Engineer: The target is a Cro/CI family transcriptional regulator from Burkholderiales, and the binder is a 78-residue minibinder.

Target sequence: MNRQHPIDRAVTLLGISQGKLGALLGVTKAAVGQWKQEGRRVPAEHCPKIEKLTRGQVRCEELNDRVDWGYLRNNSSGHDWR

Starting design: SIDEKIVKTTVGIVKKLIALTKKKYPDDPEMIRAEMRLIMQFVAAVAETLFEKGQDKLLDEVSDLLDPVDEFIEEIEQ

Here is the predicted structure of the unmutated complex.
Amino acid sequence: MNRQHPIDRAVTLLGISQGKLGALLGVTKAAVGQWKQEGRRVPAEHCPKIEKLTRGQVRCEELNDRVDWGYLRNNSSGHDWR
Amino acid sequence: SIDEKIVKTTVGIVKKLIALTKKKYPDDPEMIRAEMRLIMQFVAAVAETLFEKGQDKLLDEVSDLLDPVDEFIEEIEQ
């Protein structure tokens, strides 16, 4: 029934703990835990690295739905990022 | 090994930087947060290298450095 939070899916895919994910992102374990709370989102600045670490399997769009990732991706198909 | 030496040095540096920040800025929570963010960025750079090399035990050691960082941030937020 319960959908897995994208952070939980990311750590499962990587085979690491939430604390290690925090270390990779340069944030505390507590900060990562706060992102999973109802109504919270992963800060936009951390979303691309999580997507990169998971090789595209956990997407920026599911980590933070308040950013226009579609605009960024459409410009990046002929652009120099990602 | 070289990776073990890097981690040992990183642990020592981070613990010293935490202690120095406590001494230098005891009543400046904004400065403490700024210094802890720099330390976390340094730890992240080392952690990412260890992760890419498959050094799981050394990654554990480096990631554990964030516990005292979190404790310090929690102390200043009271």

How does the binder sit?

Analyst: All structures and binding outcomes here come from computation, not measurement. The binder presents its second and third helices. From the second, M40 lies against the target's G26, V27 and T28 loop, E48 forms a salt bridge with target K49, and F51 rests on target L14, L24 and L53. From the third, L59, D60 and S63 gather around target K20, with D60 pairing with its charge. Further along, L66 meets target A23 and D70 meets target T28.

Engineer: What does the binder mutation L59F do?

Analyst: Predicted binding is greatly improved. Leucine touches only target K20, whereas phenylalanine also reaches target L24, plausibly filling a nonpolar gap. Polar contacts appear too: binder E52 pairs with target K52, while binder D64 makes a salt bridge and S63 a hydrogen bond with target K20. This candidate becomes the reference, the design that later mutations are made on and compared with.

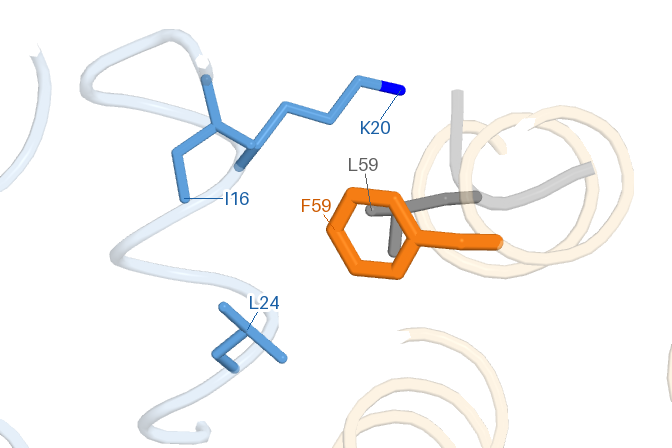
L59F beside target I16, K20 and L24, with the old side chain gray, the new one orange and target residues blue. The close-ups each come from a single predicted structure, whose polar contacts are dashed; the text follows the consensus of the predictions, so the two can differ.

Engineer: What about I73L, on the third helix?

Analyst: Predicted binding is essentially unchanged. Isoleucine leans on target T28 and leucine only grazes it, so that contact seems to matter little. The reference keeps I73.

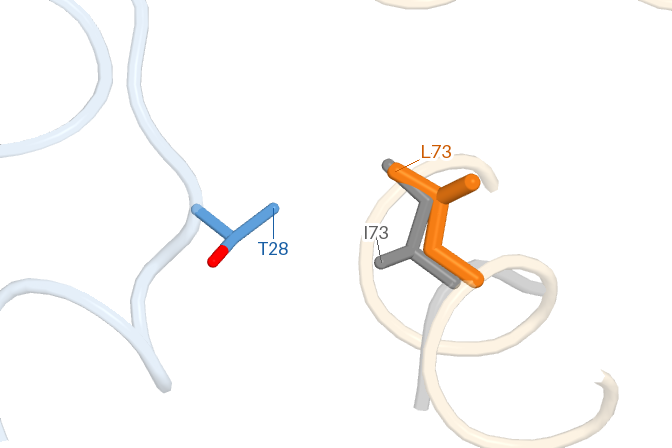
I73L with target T28.

Engineer: And S63A together with D70E?

Analyst: This candidate ranks higher. Binder A63 gives up serine's hydrogen bond but still sits against target K20. The longer E70 keeps the contact with target T28 and extends to target K29, hydrogen bonding to its backbone, while binder I73 leaves T28. The added reach may help, though this comparison cannot separate the mutations. Both enter the reference.

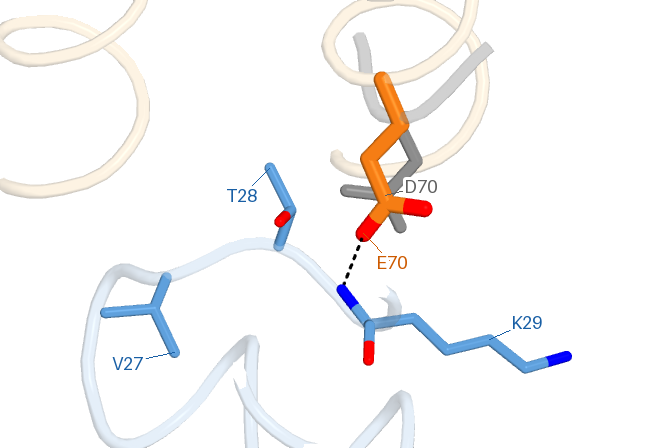
D70E with target V27, T28 and K29.

Engineer: How does E52K with E70L fare?

Analyst: It is expected to be a much weaker binder, with no reliable placement on the target. Lysine at binder position 52 would face the target's own K52, replacing attraction with repulsion, and leucine's side chain cannot hydrogen bond to the target's K29 backbone. Either could be responsible, and neither is kept.

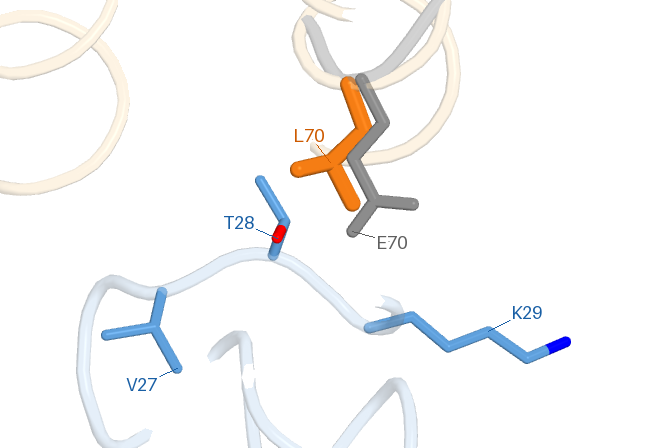
E70L laid onto the earlier design's pose, with target V27, T28 and K29.

Engineer: What happens with M40H, on the second helix?

Analyst: It is predicted to impair binding. Histidine still touches target V27 and T28 but loses G26. Further along, binder E48 loses its packing on target K49 and its bridge to target K52, and binder F51 leaves target L14. Flexible methionine may follow the loop better than a rigid, polar ring, whose fit could shift the helix. M40 stays.

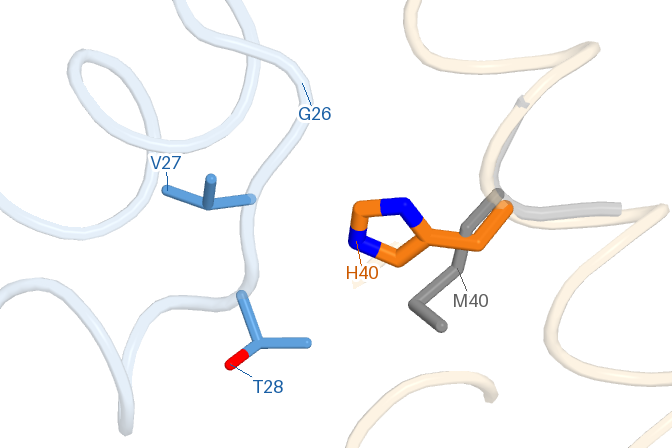
M40H with target G26, V27 and T28, the old binder laid onto the new pose.

Engineer: Suppose L38G accompanies M40H?

Analyst: The pair ranks lower than the reference. Binder position 38 has no consistent target contact as leucine or glycine, and the losses repeat those of M40H alone. Glycine can destabilize a helix, but no separate effect is evident. Both are dropped.

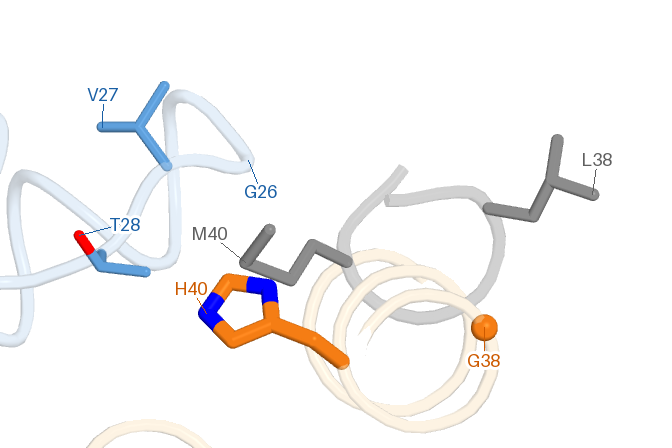
M40H and L38G with target G26, V27 and T28.

Engineer: What does F51I do?

Analyst: It is predicted to be harmless, with no real gain. Isoleucine keeps target L24 but not L14 or L53. Meanwhile binder A44 settles against target L24 and binder F59 against target I16, which may compensate for the smaller side chain. The reference retains F51.

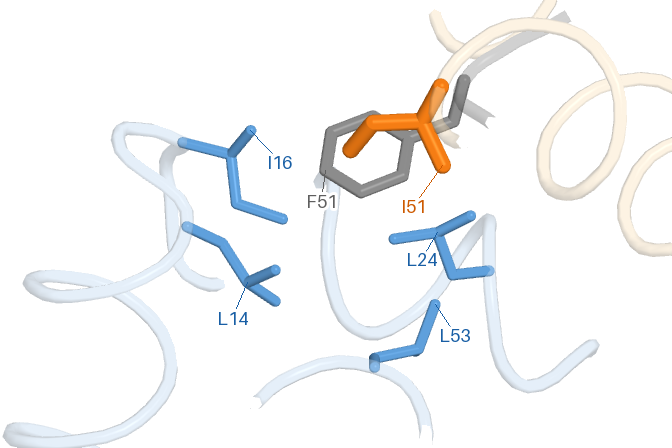
F51I with target L14, I16, L24 and L53.

Engineer: And M40H combined with Q41R?

Analyst: Predicted binding is reduced. Neither glutamine nor arginine at binder position 41 holds a lasting target contact. Histidine again misses target G26, with the same losses at binder E48 and F51. E48 now touches target L24, apparently without making up for them, so the reference stands.

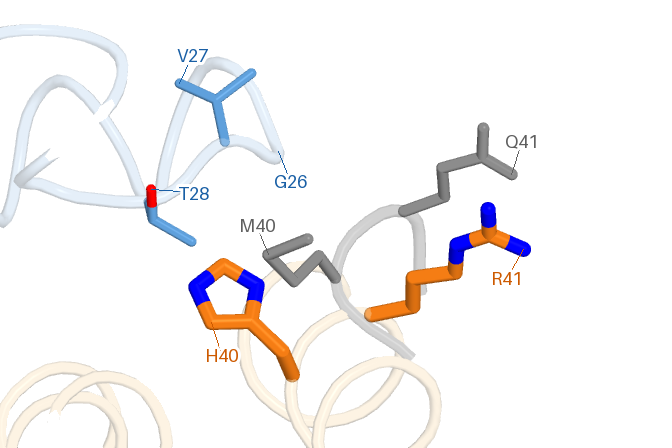
M40H and Q41R with target G26, V27 and T28.

Engineer: How does F51V compare?

Analyst: It is expected to be a weaker binder. Like isoleucine, valine touches only target L24, but no compensating contacts appear, and binder E48 stops packing against target K49. Valine is probably too small for this leucine patch, and it is not adopted.

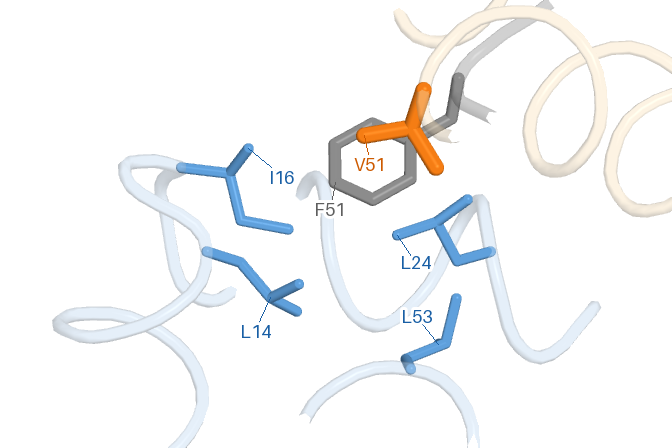
F51V with target L14, I16, L24 and L53.

Engineer: What about M40H and F51I together?

Analyst: The combination is predicted to be very harmful. No dependable bound arrangement emerges, so there are no new contacts to read. F51I is tolerated alone, but perhaps only while binder M40 secures the other end of the helix against the target loop. Neither is carried forward.

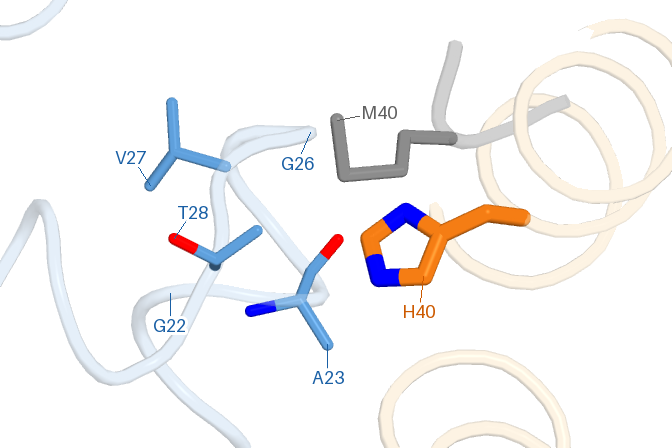
M40H with target G22, A23, G26, V27 and T28.

Engineer: What does E74Q do, on the third helix?

Analyst: It leaves predicted binding about the same. Binder position 74 stays clear of any regular target contact either way, so removing its charge presumably has little to disturb. The reference keeps E74.

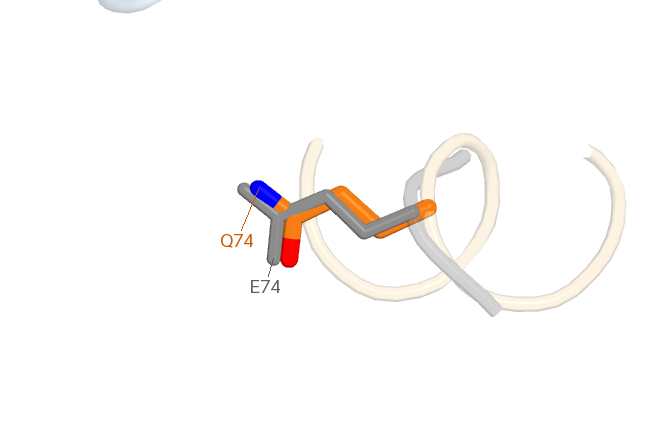
E74Q, with no target residue close enough to be drawn.

Engineer: And F51P?

Analyst: That candidate ranks far lower and has no trustworthy position on the target. Proline removes the ring that covers target L14, L24 and L53. It also lacks the backbone hydrogen a helix relies on, so it may distort the binder's second helix. F51 remains.

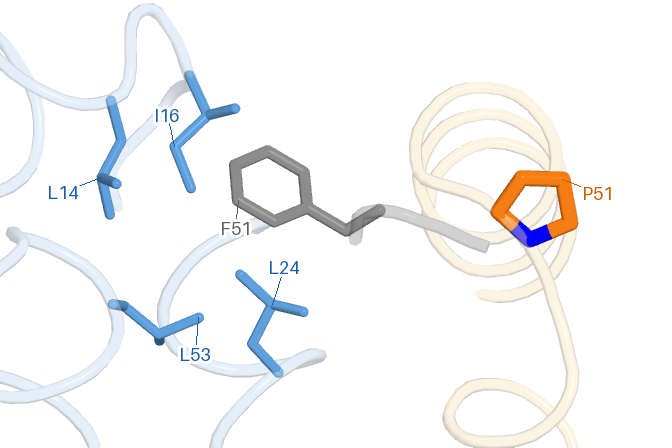
F51P laid onto the earlier design's pose, with target L14, I16, L24 and L53.

Engineer: What if E70D restores the starting residue there?

Analyst: This is predicted to impair binding. Aspartate still touches target T28 but loses target K29 and the backbone hydrogen bond, although binder F51 picks up target I16. The charge is the same, so glutamate's length is the likely advantage. This isolates a benefit of E70, which stays, and leaves the contribution of S63A uncertain.

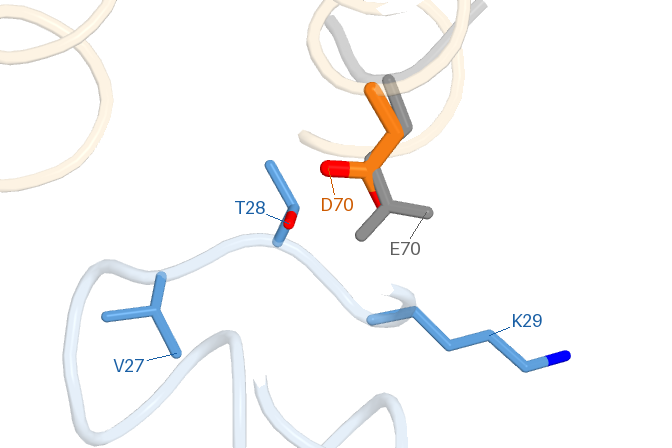
E70D with target V27, T28 and K29.

Engineer: How does L20E, on the binder's first helix, do alongside M40H?

Analyst: Predicted binding is reduced. Binder position 20 makes no sustained target contact before or after. Histidine now holds only target V27, and the familiar losses at binder E48 and F51 recur. A new salt bridge from binder D67 to target K29 seems not to offset them. Both mutations are set aside.

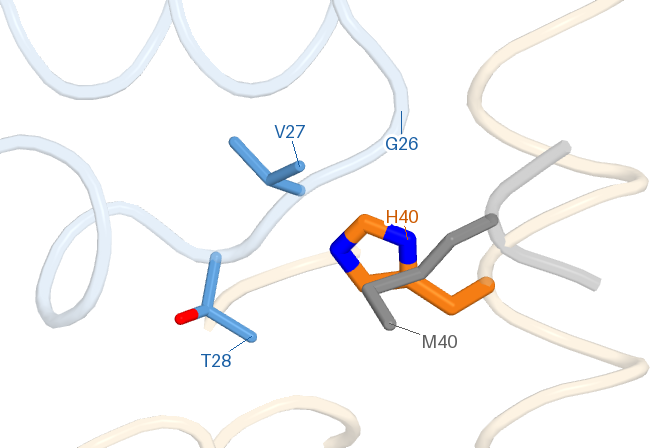
M40H with target G26, V27 and T28.

Engineer: What happens with F59L, another return to a starting residue?

Analyst: It is expected to be a far weaker binder. Leucine loses target K20 and merely brushes target L24. The salt bridges from binder E48 and E52 to target K52 disappear, as does that from binder D64 to target K20. The ring appears to seat the binder so that those charges can meet. F59 is retained.

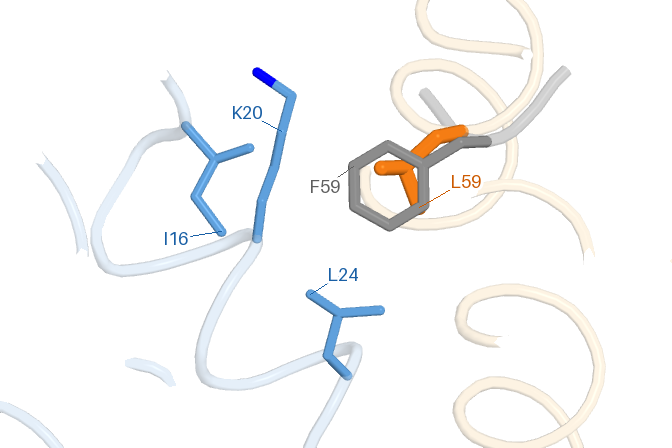
F59L with target I16, K20 and L24.

Engineer: And E48Q with F59M?

Analyst: Together they are predicted to impair binding severely. Binder Q48 keeps a hydrogen bond to target K49 but cannot form glutamate's salt bridges to target K49 and K52. Binder M59 still touches target K20 and L24, yet binder E52 and D64 lose their bridges and M40 leaves target T28, while binder A47 gains target A23. The missing charge, the missing ring or both could be at fault. Neither mutation is kept.

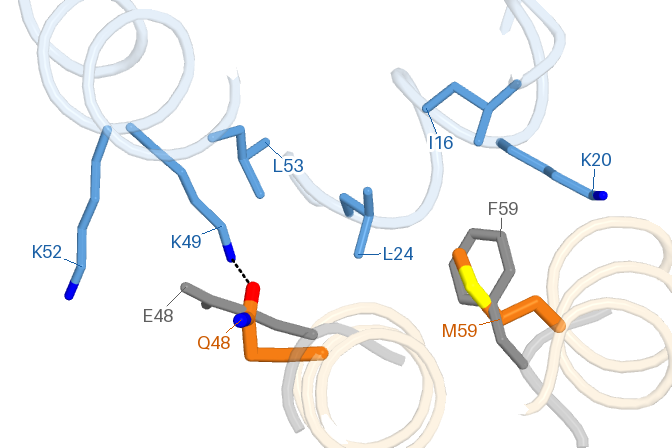
E48Q and F59M with target I16, K20, L24, K49, K52 and L53.

Engineer: Which design comes out best overall?

Analyst: The one carrying L59F, S63A and D70E. It ranks far higher than the start, and its interface is predicted with confidence.

Final design: SIDEKIVKTTVGIVKKLIALTKKKYPDDPEMIRAEMRLIMQFVAAVAETLFEKGQDKLFDEVADLLDPVEEFIEEIEQ

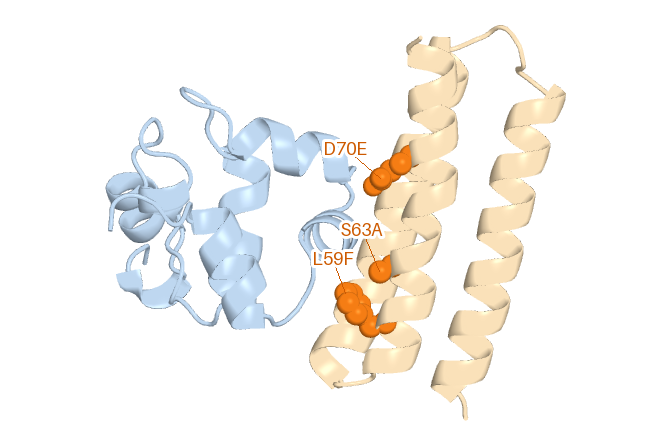
The final complex, with the target pale blue, the binder pale orange and side chains that differ from the start as orange spheres.

Engineer: So what does this target want from a binder?

Analyst: The predictions favor nonpolar packing bordered by acidic side chains. The clearest preference is phenylalanine at binder position 59, against target K20 and L24. Position 51 needs nonpolar bulk for target L14, L24 and L53, with phenylalanine covering them and isoleucine tolerated. Methionine at binder position 40 suits the target's G26 to T28 loop, and glutamate at 70 has the length to reach the target's K29 backbone.

Around these, binder E48 and E52 meet the target's K49 and K52 patch, D60 and D64 pair with target K20, and A63 and L66 rest on target K20 and A23 respectively, though none of these is varied alone. The predictions argue against histidine at binder position 40, valine or proline at 51, leucine at 59 and aspartate at 70. Removing or reversing the acidic charges facing the target's lysines also looks risky, although that evidence comes only from paired mutations.